The target is a TnsA endonuclease N-terminal domain-containing protein from Pseudomonadota, possibly just one domain of it.

Target sequence: MQSSYLEQKLEHLNQNLHEKFEDAFRKQTHVSSKFIGERRIKSRIGSRVSLFPSTKNEGLICLESNLELAHAISLERDENILQYRTQAVQIFISDQHFIIPDFIIKKSNGFEVHEIKPNLKTISERIFSRFKIAEEILKNHCIKFKTFDRHNLLSKQDYLFLNISYQRANHKILNKSDLDKAEIIINNAKFKIKEDLYLLMQSNNLNPMIADYFIFYKKILGV

Starting minibinder, 93 residues: MDLKEEVAALVKQALKDGNDLLEIMAMVVEFEQEASGGLASAVDAVDDSDPDNIIYIQNDNMFLADGSIKFVKVNISDDGENVSVRVYGEDEL

Co-folded model of the target and the binder:
């Protein structure tokens, strides 16, 4: 990176970036009101607002598209993702402009930033340039930058299926003793569809939602 | 306890207290989670034929005999004076 007045100012603006990430993960996530106070909340064709019950955020988060919902499901499912936050930090890309990433990610080996777009091949040159600047700044802080679109996110069929299992898998009635028993039963059984697993749990006097835990967290149906 | 009446009362009081739609959605989701013991979600749905504010609450944790998903639809008139609630899936028990 060439040292110039603007580059030096940009480095100064982002000098505490790693600490800002640490602070964001210490705070409990709250539903943001900044998108509500100026207009009614409505889903549009091709655009939806949803409240998602994130266990890794320890609360309800606002997701502004189905693509963000698809990604949130994947983040909740990935055992390597310890925590994530939505719209949590500013990254200055010039002395007057910053981006707010869709997601920041905490893993055991560091932080990541994830950006979601409908189609990465059709983003404007301006957006592409902003992403390249952000990626370079993050790299200087040992933070990975990743982009996602419809081609590498869960399909609609898959995230709708998994969201049902996700919500049931986290029911308060589920306990470790029953999960341990179910694991043995499932490992010795044959099944093809979700209904087979529900029947298997019921026939062993176990709550059917235990099947959703294994479907979501142990990925036993190949989804 | 009548789920429709409790949600309608919650929404009407939240409107009176000056809460916006997203805050109301969160309150209803939190009520549903407490009542069921599991996770719930909400979606702001668009229906071009219905000018009222529409909230769909999805609560997949309610045990219905057929395994169907429970939905709570909340309609709020533009002036906030009328709140109606419909529960889908409950009629199938």

The site combines target strands carrying V49, L51, P53 and L60 with a helix and loop running from I164 to K172. The binder's first strand pairs with V49 and L51, its second helix lies against L51 and L60, and the intervening loop and second strand meet the region around Q167. All structures and outcomes here are computed, with each verdict resting on a predicted interface's score rather than an experiment.

## Mutant 1: L22M

Binder L22, in the second helix, rests against target I36, I41 and L51. With methionine, predicted binding is essentially unchanged, and the starting design remains the baseline. M22 trades I36 for V49 and C62, while binder F63 leaves target M209. This hydrophobic patch seems to accept either side chain.

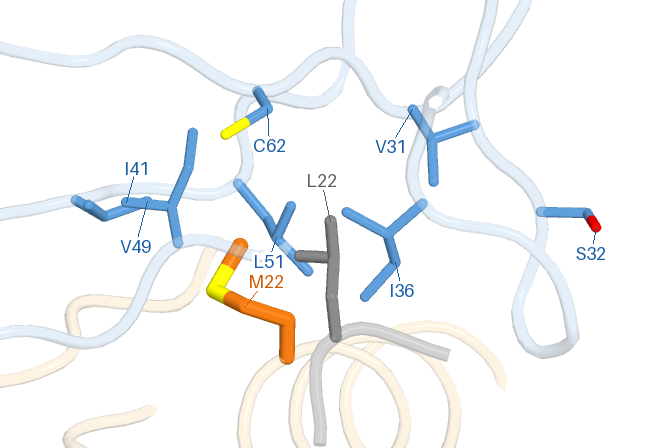
L22M, with the old side chain gray, the new one orange and target residues blue, including I36, I41, V49, L51 and C62. Each close-up shows one of several predicted models, with close polar atoms joined by dashes; the discussion ignores those that don't recur across predictions.

## Mutant 2: V46I and F63G

In the binder's first two strands, V46 touches target S43 and F63 touches M209. The pair scores about level with the baseline and is not kept. I46 moves to target G46, and G63 makes no lasting contact, but binder M62 picks up target I164. The phenyl ring appears dispensable in this pose, though compensation is possible.

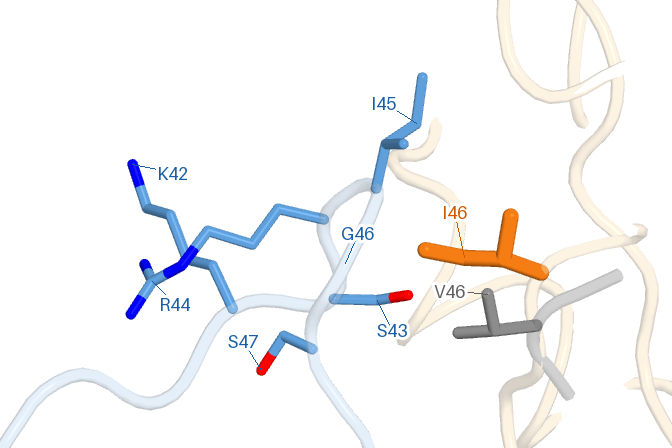
V46I beside the target segment from K42 to S47.

## Mutant 3: D2S and A8L

Neither D2, near the binder's N terminus, nor A8, in its first helix, holds a contact with the target. Predicted binding is improved, and both mutations enter the baseline. The new residues also stay off the interface; elsewhere, binder N61 gains target R168 and F63 loses M209. These contacts offer no clear explanation, and neither mutation can be credited alone.

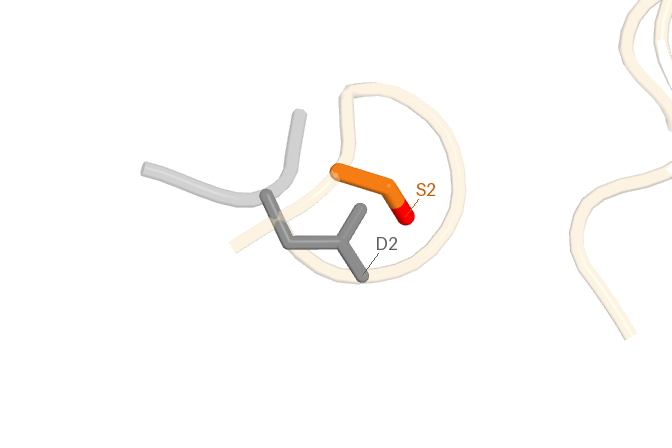
D2S, with no target residue near enough to draw.

## Mutant 4: L39P

Binder L39, in the loop after the second helix, nestles among target P53, Y166, Q167 and N170 and shares a backbone hydrogen bond with Q167. Proline is far inferior by the score and is discarded. The mutant cannot be placed reliably, so its contacts are unknown. Proline's shorter reach, missing amide hydrogen and restricted backbone could all hurt here.

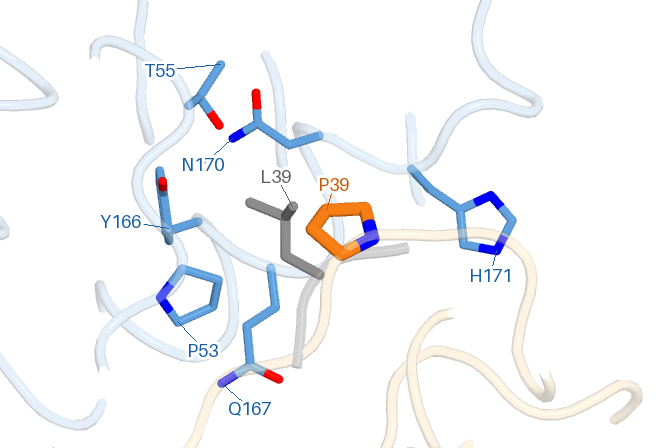
L39P among target P53, Y166, Q167 and N170.

## Mutant 5: L39P and A45E

The same replacement of the pocket leucine now comes with a mutation at binder A45, a first-strand residue with no stable target contact. Predicted binding is greatly reduced, and the baseline stands. In a shifted pose, P39 touches target P53, Q167 and N170 but lacks the Y166 contact and the backbone bond. E45 packs against and hydrogen-bonds to target R48. Proline is the likely liability, given its effect alone.

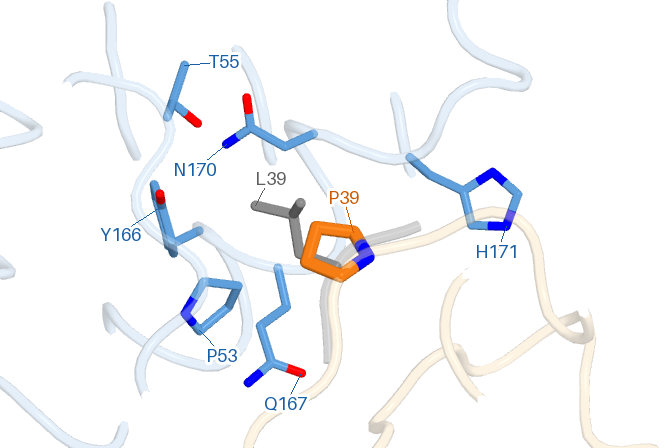
L39P in the double mutant, with target P53, T55, Y166, Q167, N170 and H171.

## Mutant 6: S41A

On the binder's first strand, S41 hydrogen-bonds to target Q167. Alanine is inferior by the score, so serine stays. A41 only grazes target L51, P53 and Q167, and the binder's E23 and N61 lose their contacts with target S32 and R168. The simplest reading is that the hydroxyl helps seat the strand by engaging the glutamine.

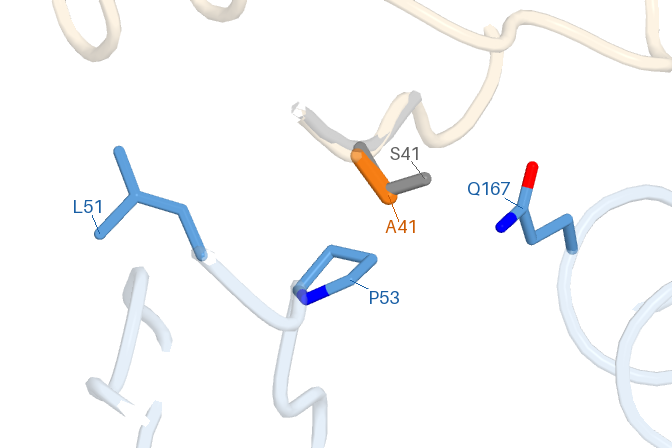
S41A next to target L51, P53 and Q167.

## Mutant 7: A35K and K73R

Binder A35, in the second helix, and K73, in the third strand, have no persistent target partners. Together the mutations improve predicted binding, and both are carried forward. Neither new side chain engages the target, but the pose moves. Binder E30 gains target L60, D44 bonds to the backbone of V49, and F63 meets I164, while binder D60 and N61 give up contacts with I164 and R168. The benefit may come from this reseating, with each mutation's share unknown.

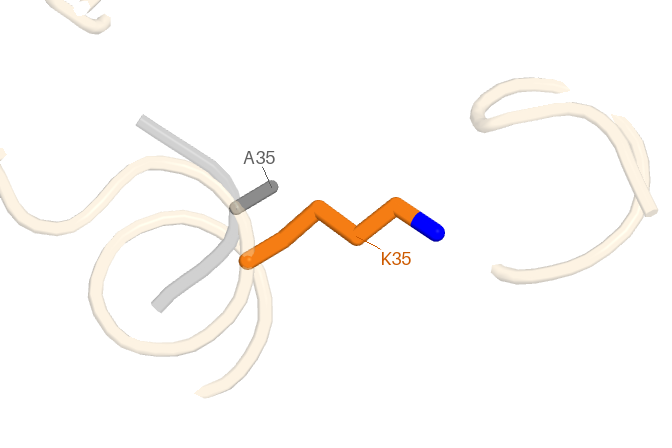
A35K, with no target residue within drawing range.

## Mutant 8: N19E

N19 lies in the loop before the binder's second helix, without a steady target contact. Glutamate reduces predicted binding and is dropped. E19 finds no partner either, so the contacts do not account for the loss. Asparagine may simply suit this turn better.

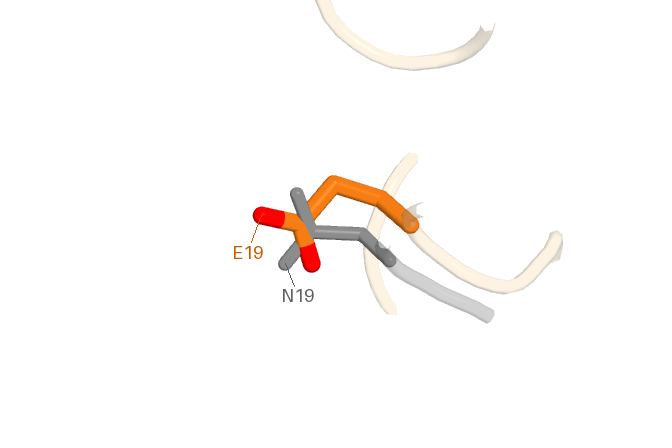
N19E, with no target residue close enough to appear.

## Mutant 9: G67D

In the current baseline, G67 on the binder's third strand hydrogen-bonds through its backbone to target R168. By the score, aspartate is inferior, and glycine is retained. D67 forms salt bridges with target R168 and K194, but the pose shifts and binder F63 comes away from I164, Q167 and R168. The charge pairs apparently fail to repay the lost aromatic packing.

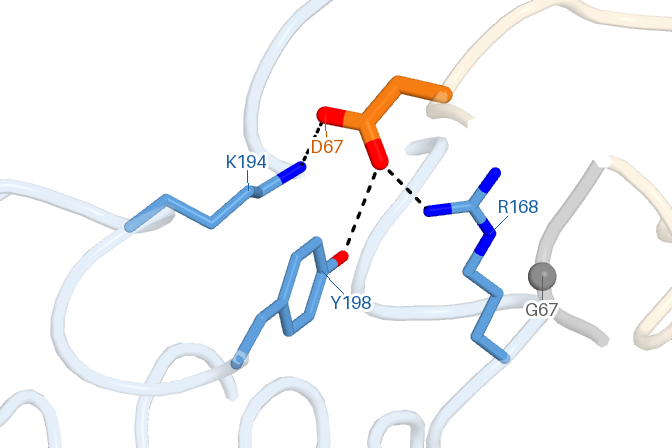
G67D near target R168, K194 and Y198, with the old binder overlaid on the new pose.

## Mutant 10: S36N and D78W

S36 ends the binder's second helix, its backbone bonded to target H171, while loop residue D78 has no regular target contact. Predicted binding is sharply reduced, and neither mutation is kept. N36 preserves the bond, W78 stays off the interface, and binder A65 gains target I173. Nothing in these contacts explains so large a drop, and either mutation could be responsible.

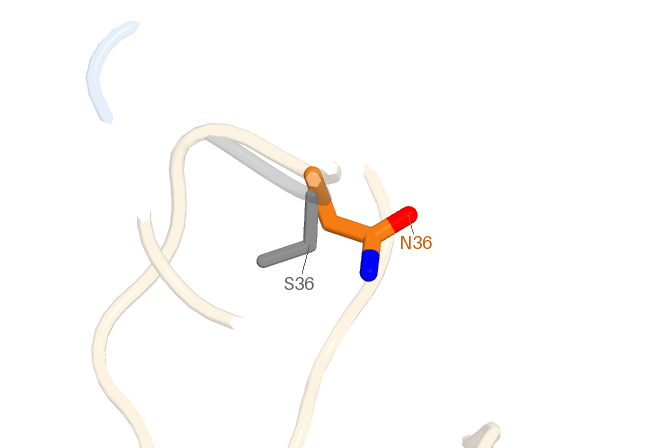
S36N, with no target residue near enough to show.

## Mutant 11: A26M and G37L

Binder A26, in the second helix, touches target V31, and loop residue G37 makes backbone hydrogen bonds to H171 and K172. This mutant is far inferior by the score and is set aside. M26 merely brushes target L51, while L37 keeps the K172 bond and reaches M209. The shifted binder adds bonds to K172 but loses those from positions 36 and 37 to H171, along with the E30 and F63 contacts to target L60 and I164. Extra bulk at either position may be displacing it.

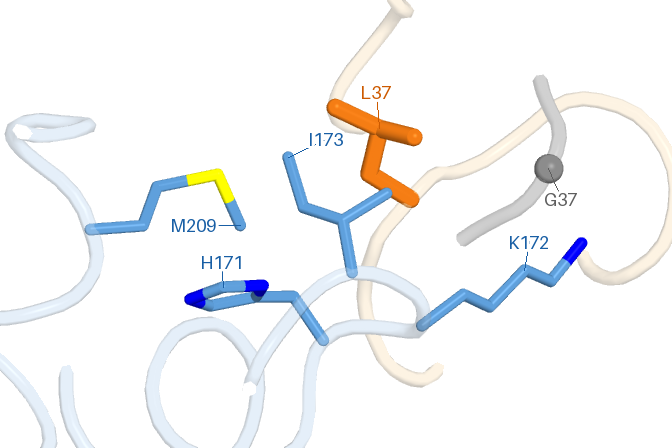
G37L with target H171, K172, I173 and M209, the old binder superposed on the new pose.

## Mutant 12: Y56S and A65Q

Y56, on the binder's second strand, holds no target contact, whereas the backbone of loop residue A65 bonds to target H171 and N207. The pair reduces predicted binding, leaving the baseline as it is. Q65 keeps only the N207 bond, S56 has no partner, and binder D44 loses a bond to target V49. Glutamine may disturb the loop, or losing tyrosine may loosen the binder's sheet.

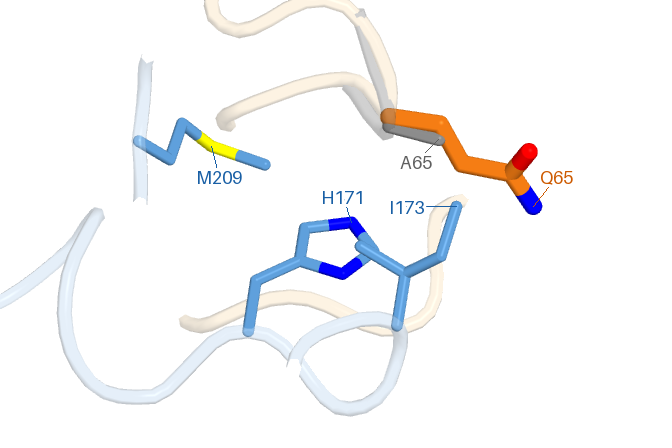
A65Q alongside target H171, I173 and M209.

## Mutant 13: L39Y

Binder L39 still sits among target P53, Y166, Q167 and N170. Tyrosine leaves predicted binding about the same and is not adopted. Y39 retains those neighbours and adds hydrogen bonds to T55 and the Q167 backbone, but the pose shifts and binder F63 loses target I164. The pocket seems to have room for a ring, with gains and losses perhaps cancelling.

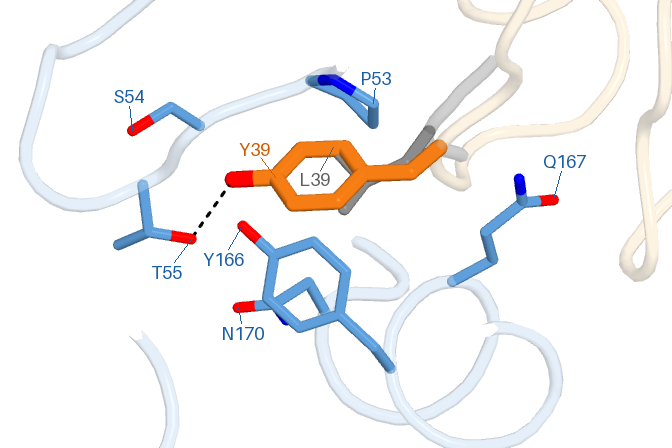
L39Y surrounded by target P53, T55, Y166, Q167 and N170.

## Mutant 14: E32L

E32, in the binder's second helix, makes no sustained contact with the target. Leucine proves inferior by the score, so glutamate remains. L32 makes none either, leaving no direct explanation at the interface. The charge may matter within the binder itself.

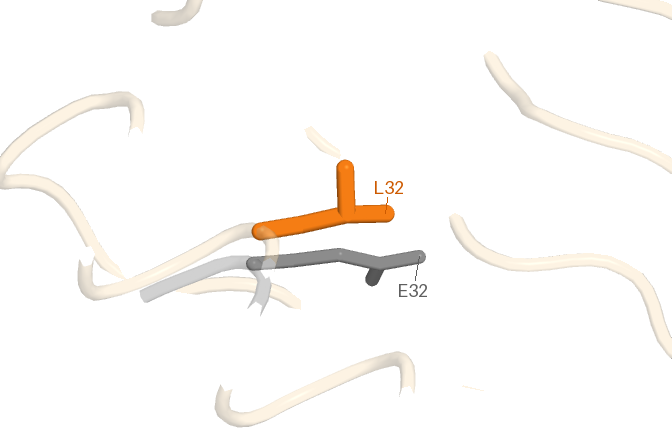
E32L, with no target residue close enough to include.

## Mutant 15: Q58F

Binder Q58 sits on the second strand with no consistent target partner. Phenylalanine is superior by the score and joins the baseline. F58 does not engage the target either, so any reason is conjecture; an aromatic residue might steady the binder's sheet.

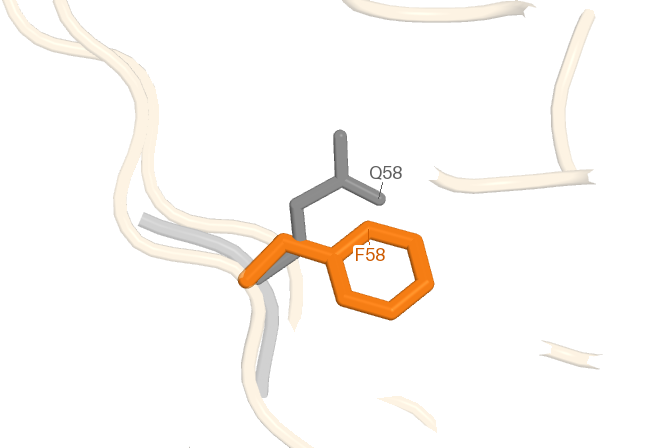
Q58F, with the target too distant to draw.

## The resulting design

The best design carries D2S, A8L, A35K, Q58F and K73R. It is far superior to the start by the score, and its interface is predicted with confidence.

Final sequence: MSLKEEVLALVKQALKDGNDLLEIMAMVVEFEQEKSGGLASAVDAVDDSDPDNIIYIFNDNMFLADGSIKFVRVNISDDGENVSVRVYGEDEL

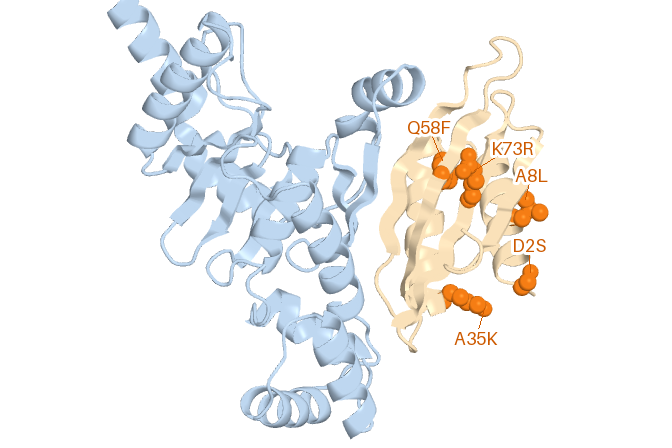
The final complex, with the target pale blue, the binder pale orange and side chains that differ from the start as orange spheres.

The predictions favor a binder that pairs its backbone at A42 and D44 with target L51 and V49. Beside that strand, the largely hydrophobic helical face of binder L22, M25, A26, V29 and E30 covers target V31, I36, L51 and L60, with methionine also tolerated at 22. They favor a large side chain, leucine or tyrosine, at binder position 39, and a serine at 41 to bond with target Q167. In the final pose, binder F63 lies on target I164, Q167 and R168, while the backbones of S36, G37, A65 and G67 engage target R168, H171, K172 and N207.

All the retained mutations lie outside the direct contacts, although such positions are not freely changeable, as N19E and E32L show. At the interface, the predictions argue against proline at 39, removing the hydroxyl at 41, and gaining salt bridges at 67 at the expense of F63's packing. They also favor keeping binder positions 26, 36, 37 and 65 small, though that evidence comes only from paired mutations.